Client: The target is the protein-tyrosine phosphatase domain of Arabidopsis thaliana MKP1: ECSKVADHIYVGGDAVAKDKSILKNNGITHILNCVGFICPEYFKSDFCYRSLWLQDSPSEDITSILYDVFDYFEDVREQSGRIFVHCCQGVSRSTSLVIAYLMWREGQSFDDAFQYVKSARGIADPNMGFACQLLQCQKRVHA

The starting antibody Fv, numbered sequentially along its heavy (HC) and light (LC) chains, is: VH: QVQLVQSGAEVKKPGSSVKVSCKASGGTSTAYAIHWVRQAPGQGLEWIGRIRPFSGKTNYNQKFKGRATITADKSTSTAYMELSSLRSEDTAVYYCARLEIKEDELSDYWGQGTLVTVSS VL: QIQLTQSPSSLSASVGDRVTITCSASSSSNSLYWYQQKPGKAPKAWIYYISRLQSGVPSRFSGSGSGTDYTLTISSLQPEDFATYYCQQLYNYLSTFGGGTKVEIK

The predicted pose of the binder on its target:
Amino acid sequence: ECSKVADHIYVGGDAVAKDKSILKNNGITHILNCVGFICPEYFKSDFCYRSLWLQDSPSEDITSILYDVFDYFEDVREQSGRIFVHCCQGVSRSTSLVIAYLMWREGQSFDDAFQYVKSARGIADPNMGFACQLLQCQKRVHA
Amino acid sequence: QVQLVQSGAEVKKPGSSVKVSCKASGGTSTAYAIHWVRQAPGQGLEWIGRIRPFSGKTNYNQKFKGRATITADKSTSTAYMELSSLRSEDTAVYYCARLEIKEDELSDYWGQGTLVTVSS
Amino acid sequence: QIQLTQSPSSLSASVGDRVTITCSASSSSNSLYWYQQKPGKAPKAWIYYISRLQSGVPSRFSGSGSGTDYTLTISSLQPEDFATYYCQQLYNYLSTFGGGTKVEIK
Repeated sequence: ECSKVADHIYVGGDAVAKDKSILKNNGITHILNCVGFICPEYFKSDFCYRSLWLQDSPSEDITSILYDVFDYFEDVREQSGRIFVHCCQGVSRSTSLVIAYLMWREGQSFDDAFQYVKSARGIADPNMGFACQLLQCQKRVHA
Repeated sequence: QVQLVQSGAEVKKPGSSVKVSCKASGGTSTAYAIHWVRQAPGQGLEWIGRIRPFSGKTNYNQKFKGRATITADKSTSTAYMELSSLRSEDTAVYYCARLEIKEDELSDYWGQGTLVTVSS
Repeated sequence: QIQLTQSPSSLSASVGDRVTITCSASSSSNSLYWYQQKPGKAPKAWIYYISRLQSGVPSRFSGSGSGTDYTLTISSLQPEDFATYYCQQLYNYLSTFGGGTKVEIK
């Protein structure tokens, strides 16, 4: 299940991350691996990788990395690239980063960005800590 | 409509510094990178570096690392490029540019250029 | 550091000629841009994402790329096409320009 959740951004789990043909068929050029401590960079010669080490825990701080992630998404867009963002299941960590991006890039509220991502990927379900963090940073990313 | 307006021409002595400004009007998004490009008389385009205003993140052409400093002031929608230790070969027109990619369509905006003359 | 080699550095051609300008990059990417610049003016984006024409660019212009080699082609050169053309690549937050190709009409 490789879901297109924004203009150049795709989300999925580890099952998609290790399937080169699905990635190629979707035109993926870049991979953001949210779980570098679990999933390796399966196809280093085919895709540009960046890895993060995020726990799916309410106590994991995602707000400290958001501006770096946004800058990376924009850099990939400027390269005419398509980025696949994954964690283990494509439910919480990866979808939270995309929701934050839509809040910043499109000026959407957390609720509107979440609904947009969920309409594209029905299993999207940020953990309560991530949801709380995104609600708390809404004014900052809207500035 | 987006417009980039640069500061006026400057004449500088070798060894000094110059700071060129680039003010955006008509569109104040901080998401788009501001690039600095120069062109010496009769020569080609040379990329100096860029800044993404929302994060303040900068990247530089290695040739200018240590001499060029790019900054942005989000409150005034103005980017700056400062070049230190000027030499005669730094005489050029300096441009700021913003490439906006939205829904796979490109809009490019260029400042009018700032002539910096370094004379001994 | 990004490497971008453009050729030829200049050319003279007659109205109606087919003109091809090449650009060779150190890495393959869809981020290859072409700019047109006329004397005394800022550059203008002409072709982006290798082959997509900017709004208002005549259909006689085309762009293509294979691997790390990219071309700008003018199918039938017109007097208004006198300009210098630059390729540019954006890669990993960095950018570089090719050396430029000056197109002169005979």

Consultant: All structures and binding changes here are computed predictions, not laboratory measurements.

Client: What happens with HC Ala31→Tyr and LC Ser31→Tyr?

Consultant: HC Ala31, in CDR-H1, rests against target Trp104 and Arg105, while LC Ser31, in CDR-L1, touches target Gln79. The pair is predicted to bind far worse, so the starting design remains the parent. No reliable binding arrangement emerges. One or both rings may be too bulky, but their effects cannot be separated.

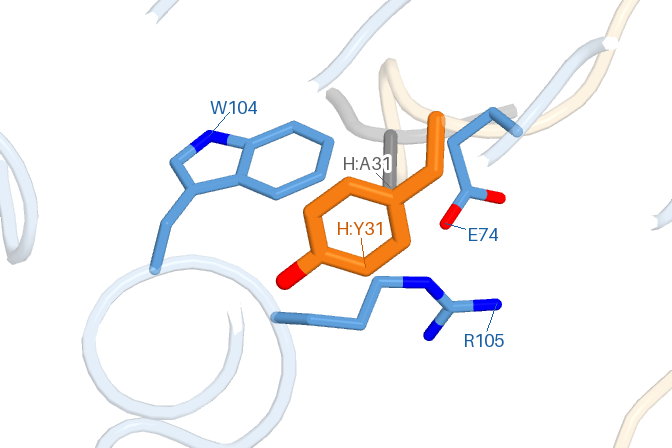
HC Ala31→Tyr near target Glu74, Trp104 and Arg105, with the old side chain gray, the new one orange and target residues blue. Only one of the repeated predictions is pictured each time, with dashes for its possible hydrogen bonds; the text counts only contacts that most of the models share.

Client: And HC Ala31→Val alone?

Consultant: This replaces the same alanine beside target Trp104 and Arg105. Predicted affinity is about the same, and the parent stays. Valine keeps both contacts and reaches target Glu74, so there seems to be room for modest bulk but little reward.

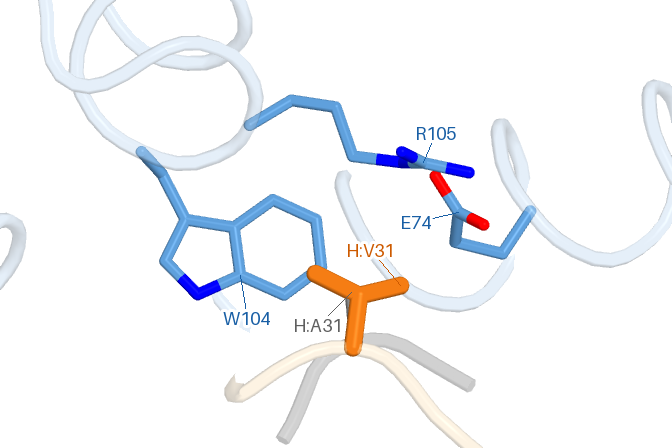
HC Ala31→Val with target Glu74, Trp104 and Arg105.

Client: What about HC Ser55→Tyr?

Consultant: This CDR-H2 serine lies against target Tyr67. The substitution is favored by the calculation and enters the parent. Tyrosine spans target Tyr67, Asp71 and Trp104 and hydrogen-bonds to the aspartate, while neighboring HC Phe54 trades target Phe70 and Asp71 for Val141 and His142. A ring with a polar tip probably suits this helical surface, where aromatic and acidic side chains sit together.

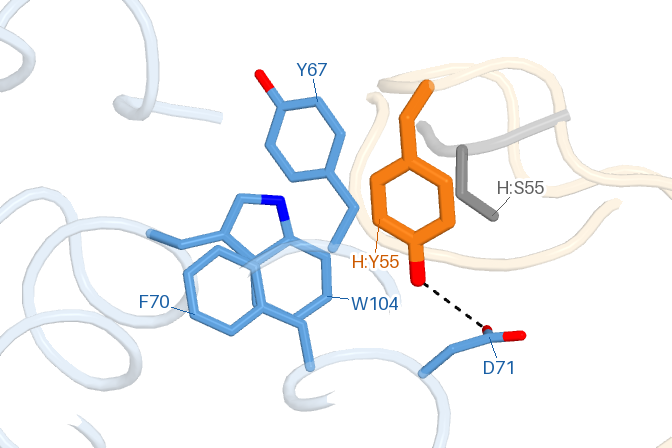
HC Ser55→Tyr with target Tyr67, Phe70, Asp71 and Trp104.

Client: How does HC Tyr55→Asn fare with HC Ile101→Thr?

Consultant: The tyrosine covers the patch just described. HC Ile101, in CDR-H3, leans on target Arg77 and Glu78, and its backbone hydrogen-bonds to target Arg105. The calculation finds little difference, and neither substitution is kept. The binder shifts, leaving asparagine only grazing the target, while threonine hydrogen-bonds to target Arg77 and touches Ser80. New polar contacts may offset the lost packing.

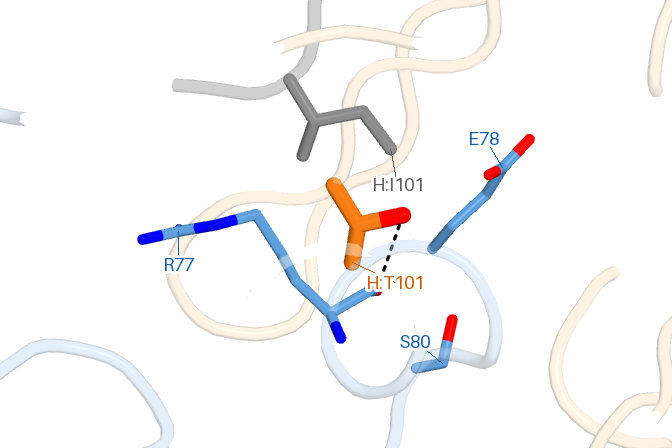
HC Ile101→Thr with target Arg77, Glu78 and Ser80.

Client: Suppose HC Phe54→Tyr accompanies HC Tyr55→Asn?

Consultant: Next to HC Tyr55, HC Phe54 contacts target Tyr67, Trp104, Val141, His142 and Ala143. This pair underperforms in silico and is dropped. In a shifted pose, HC Tyr54 hydrogen-bonds to the backbone of target Tyr67 and Asp71 but leaves the stretch from Val141 to Ala143, and HC Asn55 touches only target Tyr67. The added hydroxyl may draw the ring toward polar partners at the expense of broader coverage.

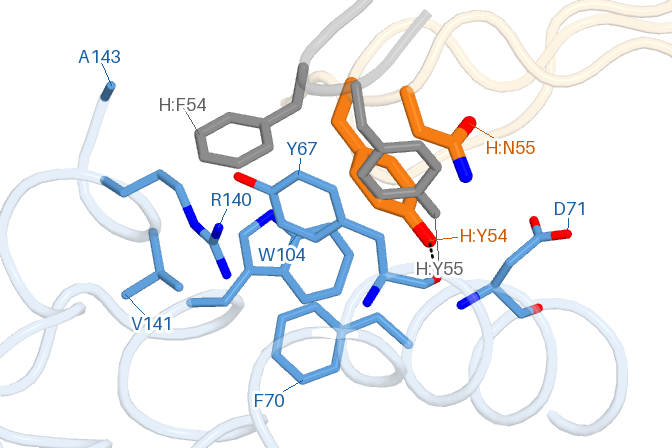
HC Phe54→Tyr and HC Tyr55→Asn with target Tyr67, Phe70, Asp71, Trp104 and Val141.

Client: What of HC Ala31→Met with HC Phe54→Val?

Consultant: In this parent the alanine touches target Trp104, and the phenylalanine has the wide reach just described. Predicted binding is essentially unchanged, so the parent stands. Valine retains only target Tyr67, methionine adds target Arg105, and HC Tyr55 gains a hydrogen bond to the backbone of target Tyr67. Either those gains compensate, or the ring at HC 54 matters less than its contacts suggest.

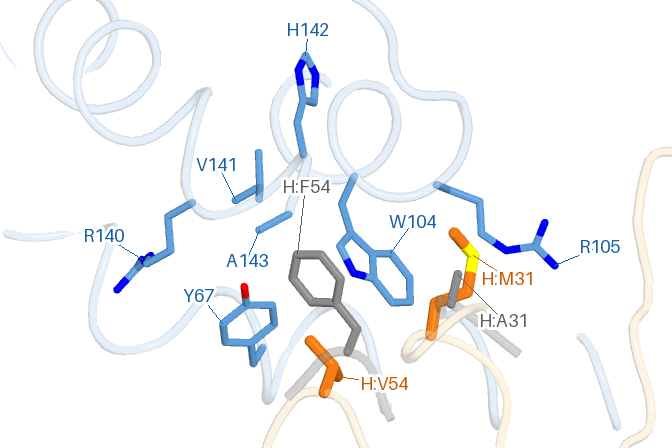
HC Phe54→Val and HC Ala31→Met with target Tyr67, Trp104, Arg105, Val141 and His142.

Client: What does LC Asn92→Arg do?

Consultant: This CDR-L3 asparagine hydrogen-bonds through its backbone to target Asp75. Predicted affinity is lower, and the asparagine stays. Arginine loses that bond and merely brushes target Cys48, Asp75 and Gln79. A nearby acid does not guarantee a salt bridge, and the long side chain may instead unsettle the loop.

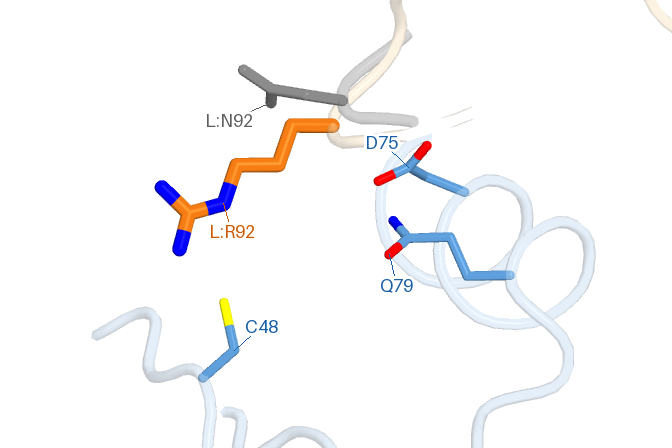
LC Asn92→Arg with target Cys48, Asp75 and Gln79.

Client: And LC Ser31→Asn together with LC Tyr93→Ile?

Consultant: The serine meets target Gln79. LC Tyr93 hydrogen-bonds to target Arg50, lies across target Asp71 and Asp75, and bonds to the latter through its backbone. The calculation strongly disfavors this step, which is discarded. The binder cannot be placed with confidence. Losing the tyrosine's ring and hydroxyl is a plausible cause, though LC Asn31 may contribute.

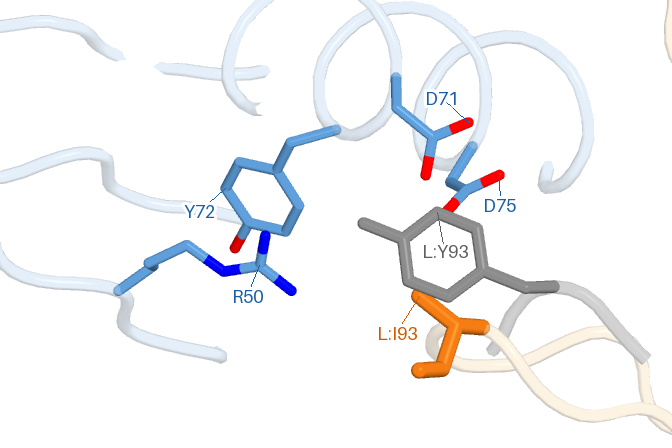
LC Tyr93→Ile with target Arg50, Asp71, Tyr72 and Asp75.

Client: How about HC Tyr55→Asn with LC Leu90→Glu?

Consultant: The tyrosine covers target Tyr67, Asp71 and Trp104, and the CDR-L3 leucine sits against target Glu78. Predicted affinity is far lower, so the parent is retained. There is no dependable pose to inspect, but placing one carboxylate beside another could cause repulsion.

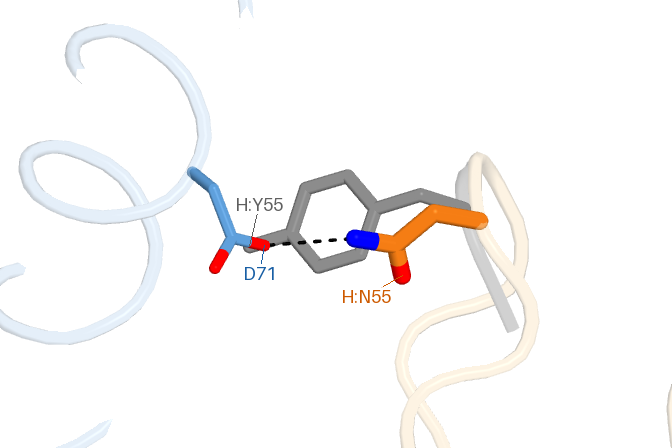
HC Tyr55→Asn near target Asp71, with the old binder laid onto the new pose.

Client: What does HC Tyr55→Asn do by itself?

Consultant: It removes the same ring and its hydrogen bond to target Asp71. The variant performs about like the parent in silico and is not adopted. Asparagine scarcely reaches target Tyr67 and Asp71, but the binder shifts and HC His35 gains a hydrogen bond to target Glu78, perhaps compensating. This points to LC Glu90, alone or in combination, as the problem in the previous step.

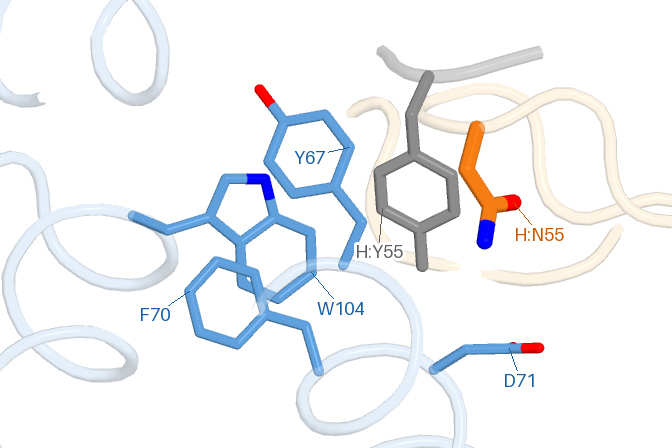
HC Tyr55→Asn with target Tyr67, Phe70, Asp71 and Trp104.

Client: And if HC Tyr55→Asn comes with LC Asn92→Ser?

Consultant: The old residues hydrogen-bond to target Asp71 and Asp75, respectively. The combination is predicted to bind worse and is set aside. HC Asn55 bonds to the backbone of target Tyr67, while LC Ser92 only skims target Asp75 and Gln79. Loosening both sites together may cost more than the interface can absorb, which says little about serine alone.

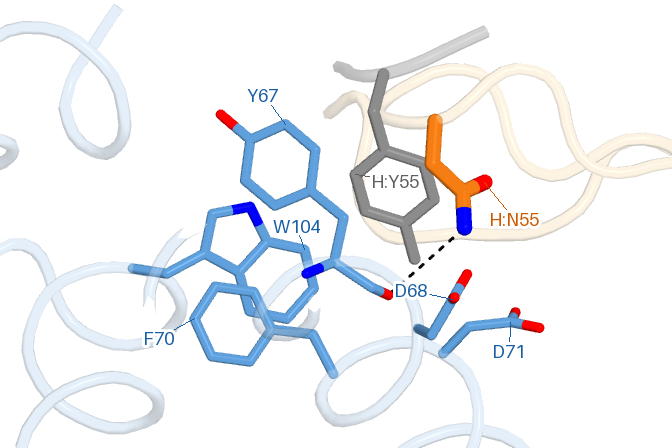
HC Tyr55→Asn with target Tyr67, Asp68, Phe70, Asp71 and Trp104.

Client: What follows from HC Ile101→Gly?

Consultant: Isoleucine lies on target Arg77 and Glu78, with its backbone bonded to target Arg105. Glycine is disfavored by the calculation, so isoleucine stays. The pose moves, and glycine offers only a backbone hydrogen bond to target Arg77. Since threonine is tolerated in an earlier pairing, this site seems to want a side chain to lean on, though not necessarily a hydrophobic one.

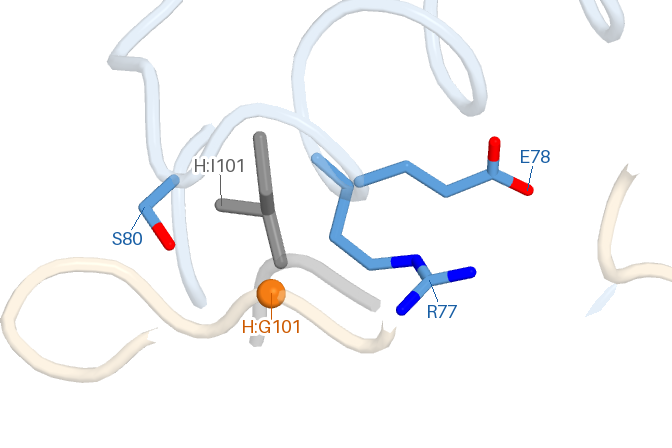
HC Ile101→Gly with target Arg77, Glu78 and Ser80, the old binder laid onto the new pose.

Client: What about HC Glu105→Ser with LC Asn92→Ser?

Consultant: HC Glu105, in CDR-H3, has no stable target contact, and LC Asn92 has its backbone bond to target Asp75. Predicted affinity is higher, and both substitutions join the parent. Here LC Ser92 preserves that bond, and HC Glu103 replaces HC Asp104 beside target Asp7. The contacts do not clearly explain the gain. Removing a negative charge near an acidic surface may help, but neither substitution is isolated.

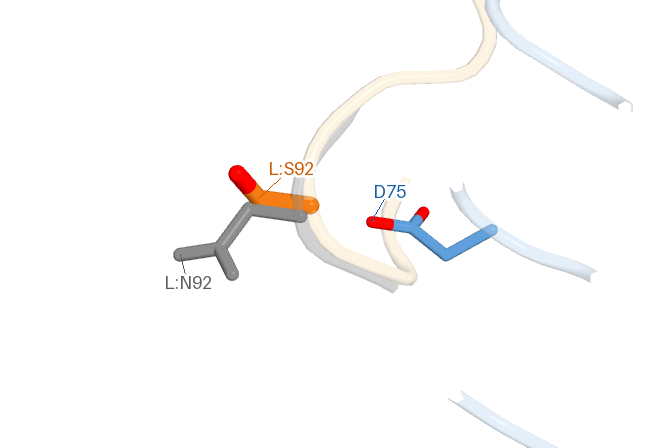
LC Asn92→Ser with target Asp75.

Client: How do LC Gln54→Leu and LC Leu90→Phe fare?

Consultant: The CDR-L2 glutamine makes no lasting contact, while the leucine touches target Glu78. This design outperforms the parent in silico and replaces it. LC Leu54 likewise has no steady partner, LC Phe90 still meets target Glu78, and HC Lys57 gains a salt bridge to target Asp68. The broader ring may fit more snugly along the glutamate's carbon chain, although the credit belongs to the pair.

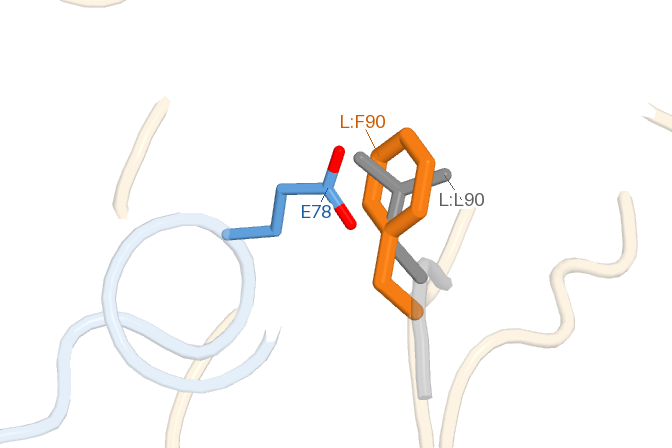
LC Leu90→Phe with target Glu78.

Client: What happens with HC Tyr55→Asn and HC Lys57→Tyr?

Consultant: HC Tyr55 covers its aromatic patch and hydrogen-bonds to both the side chain and backbone of target Asp71. The CDR-H2 lysine touches that aspartate and pairs with target Asp68. The variant is predicted to bind much worse and is rejected. HC Tyr57 substitutes a hydrogen bond for the salt bridge, HC Asn55 keeps only target Tyr67, and HC Arg52 loses its bridge to target Glu74. Since the asparagine alone is neutral in an earlier parent, losing the lysine's charge is a likely contributor.

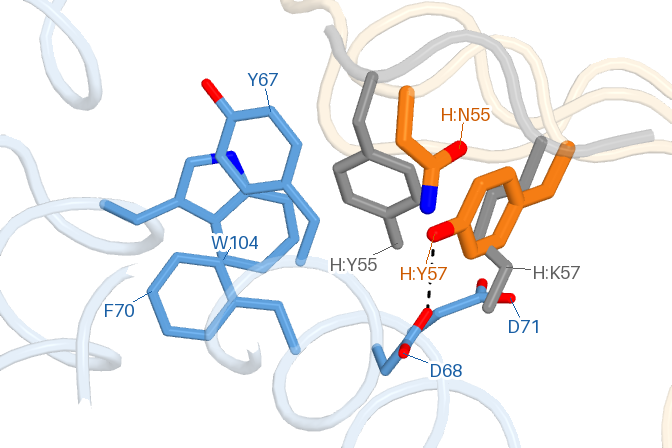
HC Tyr55→Asn and HC Lys57→Tyr with target Tyr67, Asp68, Phe70, Asp71 and Trp104.

Client: And HC Ser29→Leu with HC Ala31→Ser?

Consultant: In CDR-H1, the serine just grazes target Ala143 and the alanine rests on target Trp104. Predicted affinity holds level, and the parent is unchanged. HC Leu29 finds no consistent contact, while HC Ser31 adds hydrogen bonds to target Arg105. However, HC Tyr32 loses its own bond to that arginine and HC Arg52 loses its bridge to target Glu78, so gains and losses may cancel.

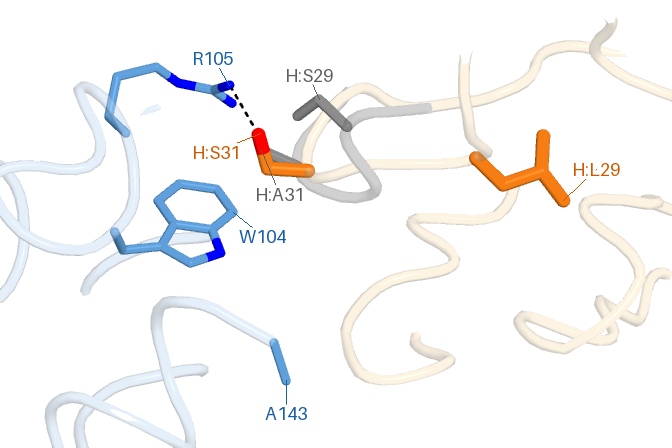
HC Ala31→Ser and HC Ser29→Leu with target Trp104, Arg105 and Ala143.

Client: What does LC Phe90→Gly do?

Consultant: The ring lies against target Glu78. Glycine underperforms badly in silico, so phenylalanine stays. The position loses that contact and barely reaches target Gln79. New salt bridges from HC Arg50 and HC Arg52 to target Asp75 do not rescue the design. Glycine probably leaves a cavity and may make the loop too flexible.

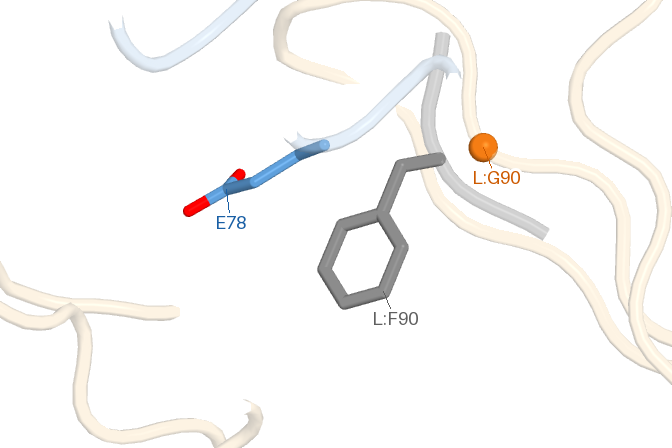
LC Phe90→Gly with target Glu78.

Client: Which design comes out best overall?

Consultant: The one carrying HC Ser55→Tyr, HC Glu105→Ser, LC Gln54→Leu, LC Leu90→Phe and LC Asn92→Ser. It is predicted to bind far better than the start, with a confidently modelled interface. Its sequence is: VH: QVQLVQSGAEVKKPGSSVKVSCKASGGTSTAYAIHWVRQAPGQGLEWIGRIRPFYGKTNYNQKFKGRATITADKSTSTAYMELSSLRSEDTAVYYCARLEIKEDSLSDYWGQGTLVTVSS VL: QIQLTQSPSSLSASVGDRVTITCSASSSSNSLYWYQQKPGKAPKAWIYYISRLLSGVPSRFSGSGSGTDYTLTISSLQPEDFATYYCQQFYSYLSTFGGGTKVEIK

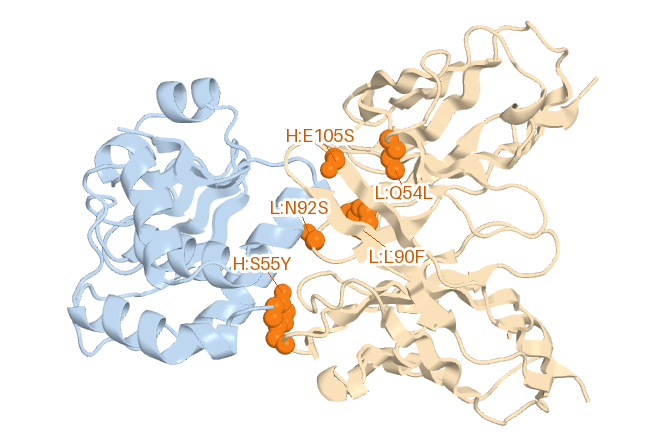
The final complex, with the target pale blue, the binder pale orange and side chains that differ from the start as orange spheres.

Client: So what does this target want from a binder?

Consultant: The predictions favor positive charge and broad packing along an acidic helix. HC Arg52 pairs with target Asp71, Glu74 and Glu78, and HC Lys57 with target Asp68. At HC 55, tyrosine is favored over serine for the patch formed by target Tyr67, Asp71 and Trp104. Asparagine there is neutral alone but appears in several disfavored pairs. HC Phe54 extends that coverage, though valine is tolerated in one pairing.

The calculation also favors a large hydrophobic side chain at LC 90 against target Glu78, and a side chain at HC 101 that reaches target Arg77. It supports keeping LC Tyr93 and a compact residue at LC 92, with the loop's backbone bonded to target Asp75. HC 31 accepts several side chains without a predicted gain.

The predictions argue against glycine at LC 90 or HC 101, and against arginine at LC 92. With less certainty, because the evidence comes from paired substitutions, they also discourage an acid at LC 90, tyrosine at HC 54, losing the charge at HC 57, and placing tyrosines at both HC 31 and LC 31.